User: My target is a DUF6318 domain-containing protein from Geodermatophilaceae: MHDRLRAAMATALLGTALLSGCSNRQEASTTLPAPSASAPTTAEALPPLGPPDLPMPAAARKQTPEGAEAFLRYYMEVYNHAQRTLDPTWMRDLSSGCGTCDRIADDMDADSAAGFTYQGGEVRVDAISLPAVSGDEAQIALVITQAPLAVMNEGMPIDGLTFPERSSPGSGAILVWDRAQSTWRVSQWDVQ

My starting design is a 63-residue minibinder: NEYYPQEEYDELFEIYGEEYADFIRKKFKEKYGRDPNEEEAREEFKILFDLWYGWKERIKHEQ

Backbone model:
């Protein structure tokens, strides 16, 4: 029992293109009336996000399929940055309720407190799916490869904490939109 | 006996149809250095959609 999405995508694409002259998507037009309020905080200029030497790109600040992809690719670079520095601050600050993110960050803090460093371990995104955006949530599948990783103590690899290159082709993430910061946050990261 | 997720597809395109069209064109251009024709865009969409849908169905069984 197969339905083909053959021209559905092409048809939908043509339909949206035809909307160029119309302001309406009526439904969307009721958009936002009252921004609820902005808050607060003087948000006319959004604060920059991310480490100073790895600032979040403007593309990741958009609540769209492209914005969700840009954010998730950026989060992988935040992970790589945290590994190089053993400072998971931005892994935590750009996640919310993400058990995997928190566990990784906790491990980095513990290893840093023990005086360890990491060698290698960078994650590369080999493929990324269509971002499935619905309201304030985005779901994105990932294919990632992590380079070999060694946990180092005083310049020497620790026995049992050296890991070979690993491909994780069944991975994915759930992102949630943070209205106050105008960016996404990782709420679930599945690495498999 | 495959189920194809037409309802999920339709929901994605209801709000963001133009952005998805642009997304697919961009992905194809990054991969091949040119714009896709209609058949190529459809195939690229299917590849990227199937990757998401396969993951979504897999984690559903883990809940």

How does it sit?

Reply: Its two helices meet the target's S129–P131 loop, with binder Y20, F23, F45, L48 and F49 gathered around target L130. Binder W52 and W55 lie against neighbouring strands, while K26 and K27 form salt bridges with target E66 and E69, respectively. All structures and binding outcomes here are computed predictions, not measurements.

User: What verdict would you give the first trial, E18K with K27M?

Reply: Neutral; predicted binding is flat, so the start remains the baseline. Binder position 18 has no steady contact either way. M27 gives up the bridge to target E69, avoids the like charge of target R73 and rests against target I128. Binder K26 picks up E69, possibly compensating.

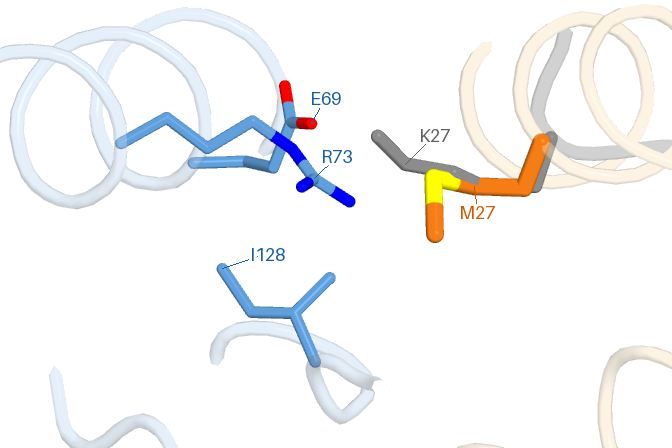
K27M near target E69, R73 and I128, with the old side chain gray, the new orange and target residues blue. These views use one predicted model apiece and draw its polar contacts as dashes; a bond that most other predictions lack is treated as absent in the text.

User: If Y20F were the only change, would binding remain the same?

Reply: No, it is predicted to decrease. Tyrosine hydrogen-bonds to the backbone of target P131 and V133 and packs against P65, L130 and P131. Phenylalanine keeps only L130 as the pose shifts, suggesting that the hydroxyl anchors the ring.

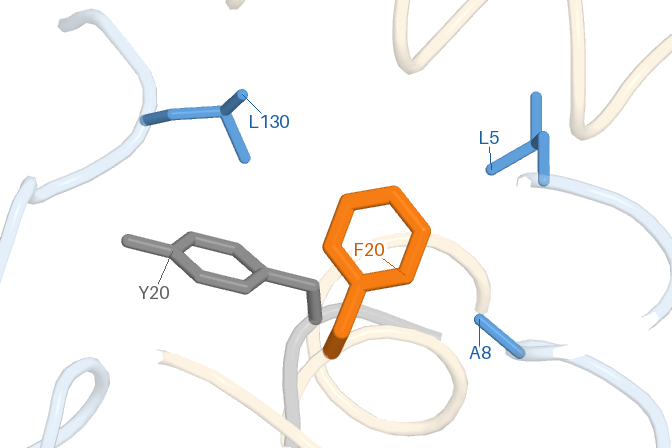
Y20F with target L5, A8 and L130.

User: Would F23Y with L48Y be a gain or a loss?

Reply: Neither one, as modelled. Binder Y23 trades packing against target E69 for a hydrogen bond, while binder Y48 preserves leucine's contacts with target S129 and L130. Neither mutation is kept.

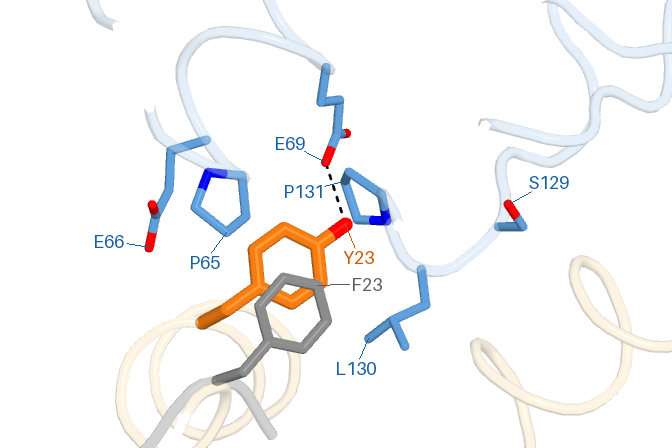
F23Y with target E66, E69, L130 and P131.

User: In what direction, if any, would I59V move binding?

Reply: Upward, by prediction, and it joins the baseline. Isoleucine grazes target Q188 and D190; the smaller valine grazes only D190. The pose shifts and binder K26 gains a bridge to target E69, so the benefit may be indirect.

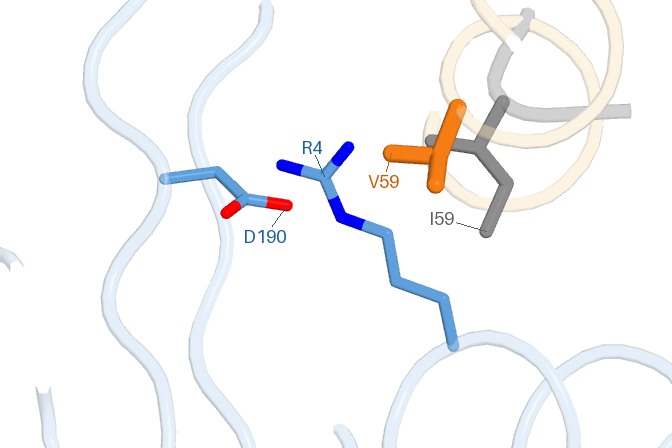
I59V with target R4 and D190.

User: How do K56S and E62N together alter recognition of the target?

Reply: Predicted recognition worsens. Binder position 56 brushes target Q139 either way, but N62 loses glutamate's hydrogen bond to target Q192. That loss is a plausible cause, though this trial cannot separate the mutations.

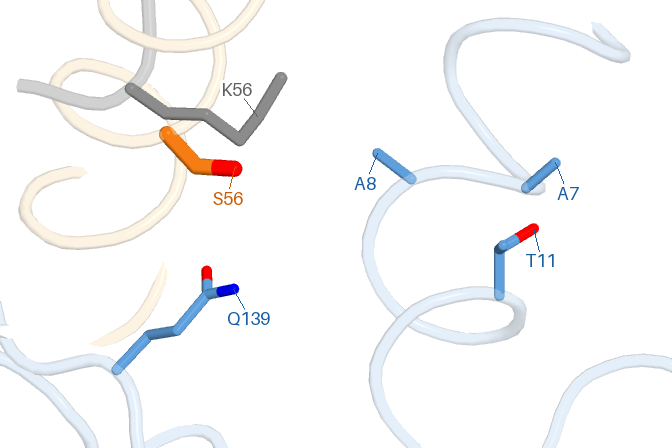
K56S with target A7, A8, T11 and Q139.

User: What is your verdict on K27L?

Reply: Unfavourable; predicted binding goes down. Leucine surrenders the bridge to target E69 and only skims E69, R73 and I128. Methionine also lost that bridge, but its packing and the newly formed binder K26 bridge may have covered the cost.

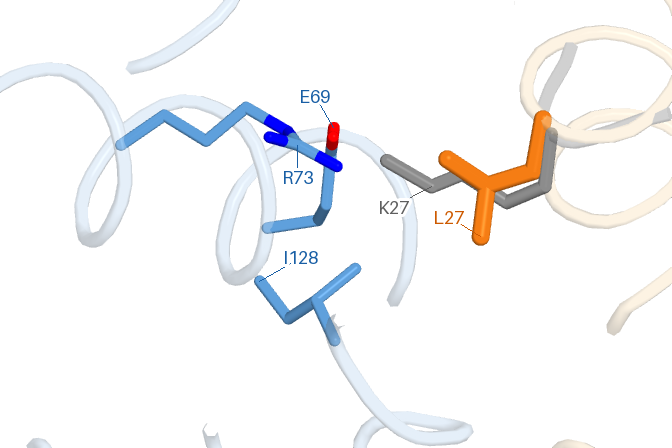
K27L with target E69, R73 and I128.

User: With V59N alone, would binding stay the same?

Reply: No, it is expected to fall. Both side chains make only slight contact with target D190, but the binder shifts and its K26 loses the bridge to target E69. Again, this position may act through the overall pose.

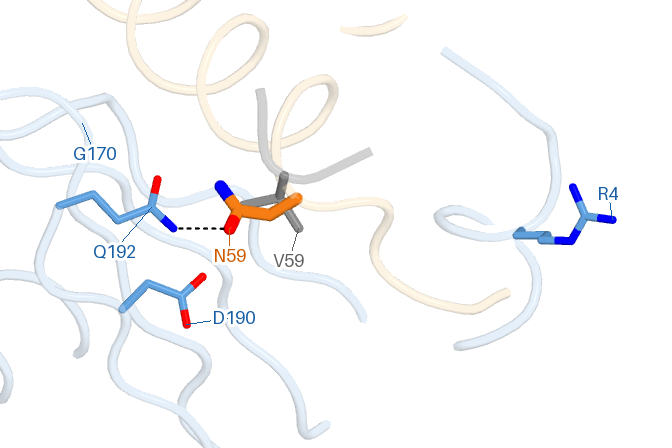
V59N with target R4, G170, D190 and Q192.

User: Is E62S a gain or a loss?

Reply: A predicted loss. The hydrogen bond to target Q192 disappears, as does binder K26's bridge to target E69. Serine, like asparagine, may be too short to reach Q192.

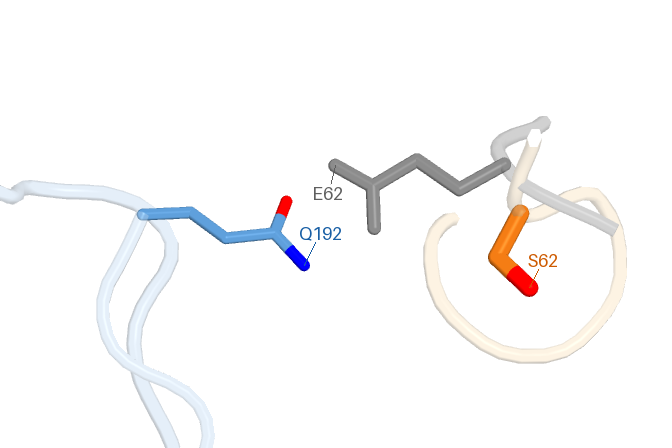
E62S with target Q192.

User: Which way, if any, would L48G with F49H move binding?

Reply: Sharply downward in the prediction, with no reliable pose. In the baseline, binder L48 packs against target S129 and L130 and shares a backbone hydrogen bond with L130, which binder F49 lightly touches. Glycine removes a packing side chain and may loosen the helix, but histidine could also contribute.

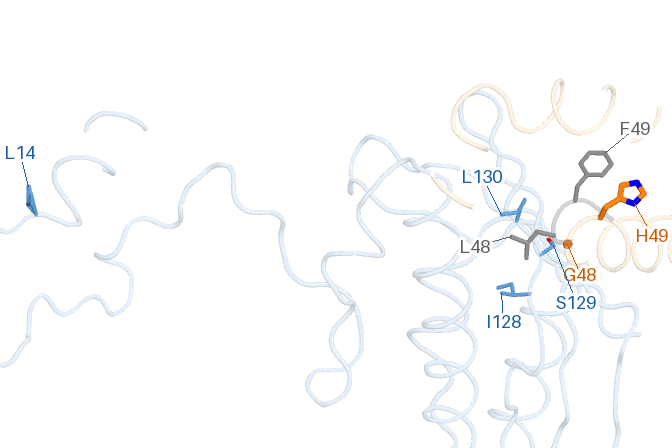
L48G and F49H with target I128, S129 and L130.

User: How does L48I alter recognition?

Reply: Modelled recognition is essentially unchanged, so leucine stays. Isoleucine retains the packing against target S129 and L130 and the backbone hydrogen bond. Together with the earlier tyrosine, this suggests that several bulky side chains fit here.

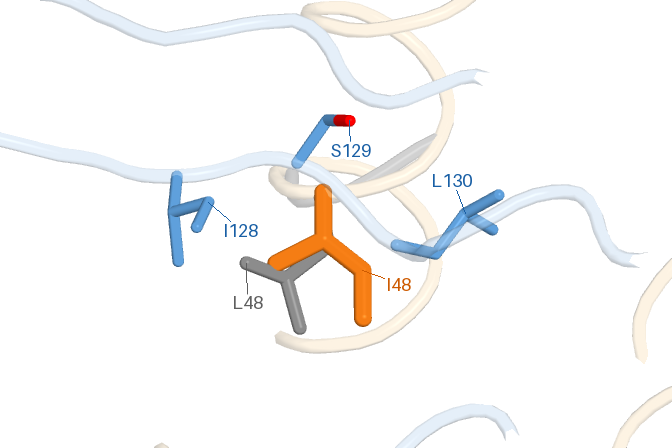
L48I with target I128, S129 and L130.

User: What verdict does R58S get?

Reply: Neutral; computed binding is flat, and arginine stays. It only grazes target G170 in this baseline, so serine, with no steady contact, seems to give up little.

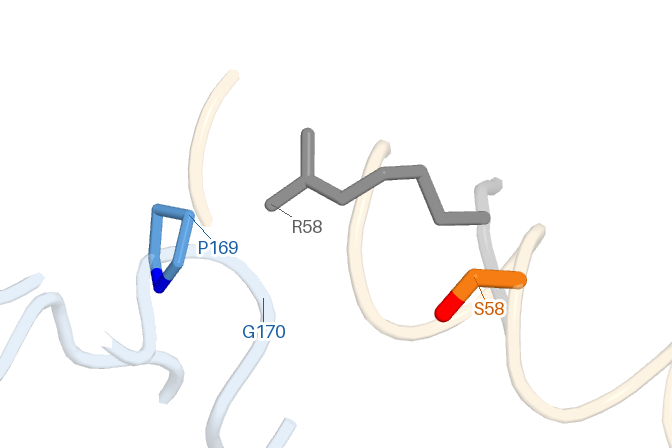
R58S with target P169 and G170.

User: If W52Q were the only difference from the baseline, would binding hold steady?

Reply: No, it is predicted to drop steeply. Tryptophan lies against target A132 and Q139 and hydrogen-bonds to Q139. Glutamine can also hydrogen-bond, so the missing broad ring is the likelier problem, although the variant has no trustworthy pose to inspect.

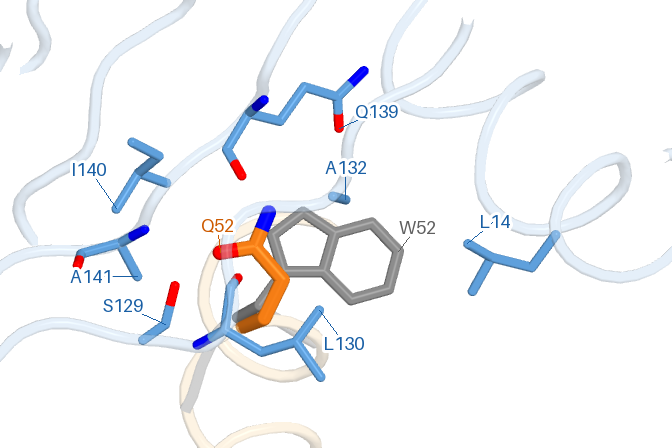
W52Q laid onto the earlier pose, with target A132, Q139 and I140.

User: Would L51H be a gain or a loss?

Reply: A predicted gain, and it is carried forward. Both residues pack along target A127, I128 and S129. Histidine exchanges target V143 for A141 and L142 and adds a hydrogen bond to the S129 backbone. Its polar ring probably suits a surface that offers backbone groups as well as side chains.

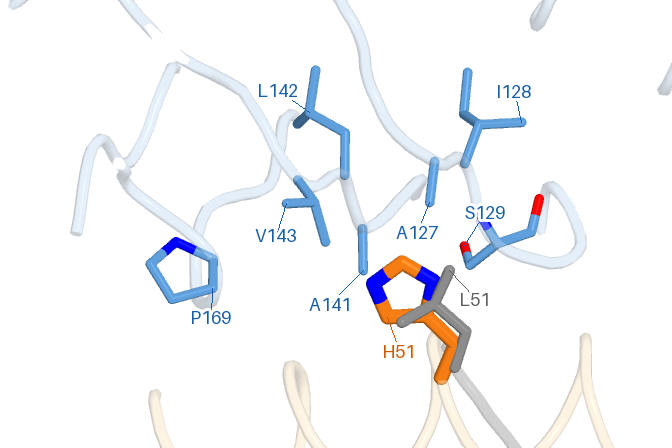
L51H with target A127, I128, S129, A141, L142 and V143.

User: In what direction, if any, does I15Y move binding?

Reply: None; predicted binding stays put, as does the baseline. Packing against target R6 gives way to a glancing contact with target R25, suggesting that neither matters much.

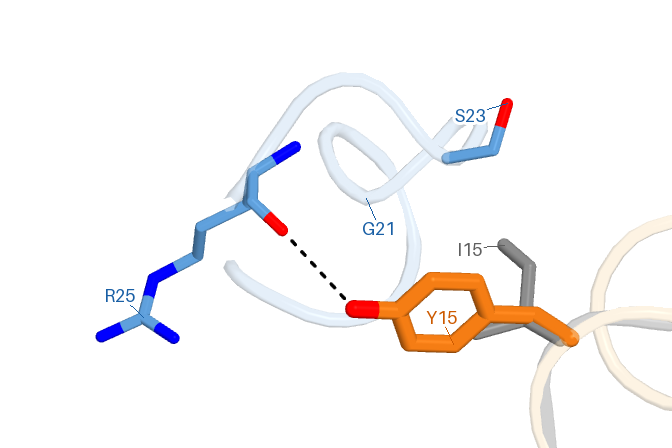
I15Y with target G21, S23 and R25.

User: How do Y4F and K56W together alter recognition?

Reply: Predicted recognition improves, and both enter the baseline. Binder position 4 rests against target L5 either way. Binder W56 keeps target Q139 and trades A12 for I174, while binder W55 gains packing against target Q139 and I140. Broader aromatic coverage of the strands may help, but neither mutation is tested alone.

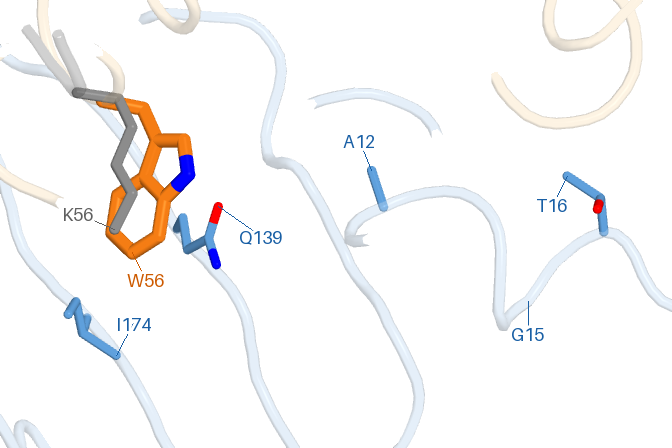
K56W with target A12, Q139 and I174.

User: What verdict would you give E11K?

Reply: Unfavourable; expected binding goes down. Neither residue contacts the target steadily, so local contacts don't explain it. The charge reversal may act through the shifted pose: binder E8 leaves target L5, and binder Y16 and R58 lose hydrogen bonds to target M9 and Q192, respectively.

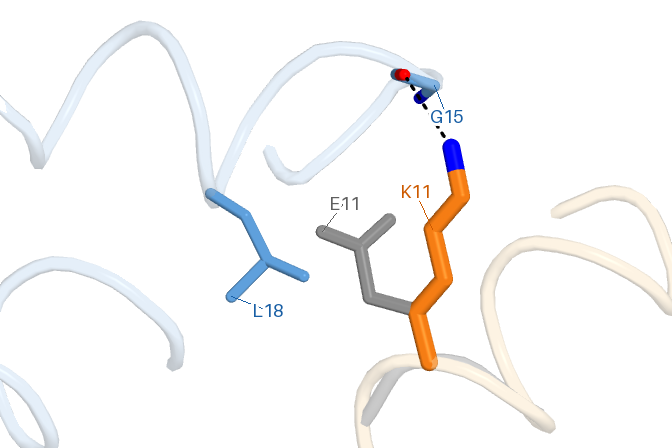
E11K with target G15 and L18.

User: With only P5N changed, would binding remain the same?

Reply: Yes, it is predicted to stay about the same. This binder loop position makes no lasting target contact with either residue, and proline stays.

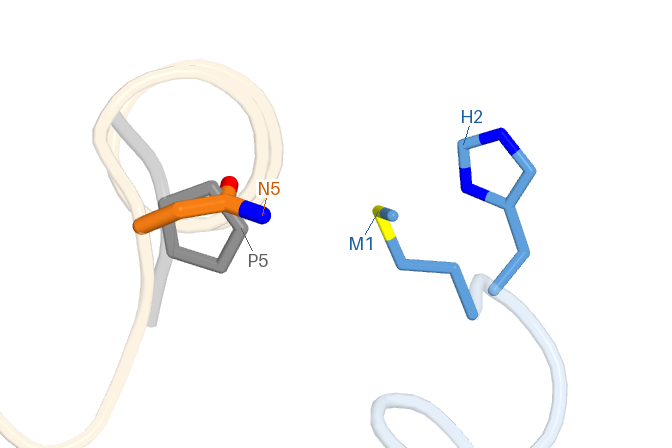
P5N with target M1 and H2.

User: Which design comes out best, and what does this target want?

Reply: The best carries Y4F, L51H, K56W and I59V: NEYFPQEEYDELFEIYGEEYADFIRKKFKEKYGRDPNEEEAREEFKILFDHWYGWWERVKHEQ

Its predicted binding is far better than the start's, with a confidently modelled interface.

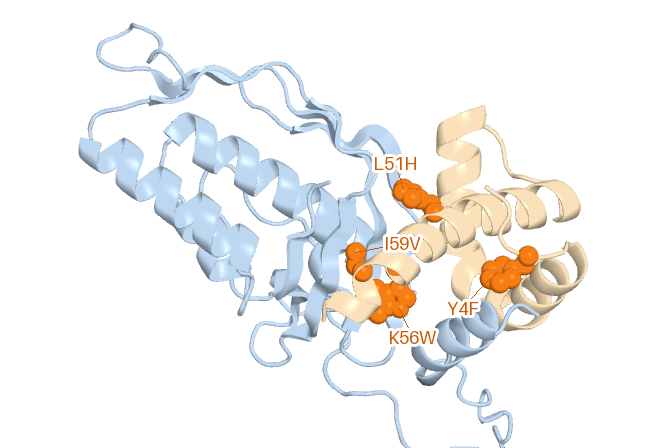
The final complex, with the target pale blue, the binder pale orange and side chains that differ from the start as orange spheres.

The predictions favour a hydrophobic cluster around target L130, made by binder Y20, F23, F45 and a bulky residue at 48. They also favour rings that hydrogen-bond to the target backbone, namely tyrosine at binder position 20 and histidine at 51.

Across the target's strands, they favour large aromatics. Binder W52 has the clearest support, W55 makes broad contacts but is never varied, and W56 is supported only together with F4. At the binder's edges, they favour lysines at 26 and 27 facing target E69, glutamate at 62 and the small, nonpolar valine at 59, although E62's hydrogen bond to target Q192 is absent from the final model.

They argue against removing the binder's Y20 hydroxyl or W52 ring, pairing G48 with H49, shortening E62, or placing leucine at 27 or asparagine at 59. Even away from steady contacts, a charge reversal such as E11K can weaken predicted binding.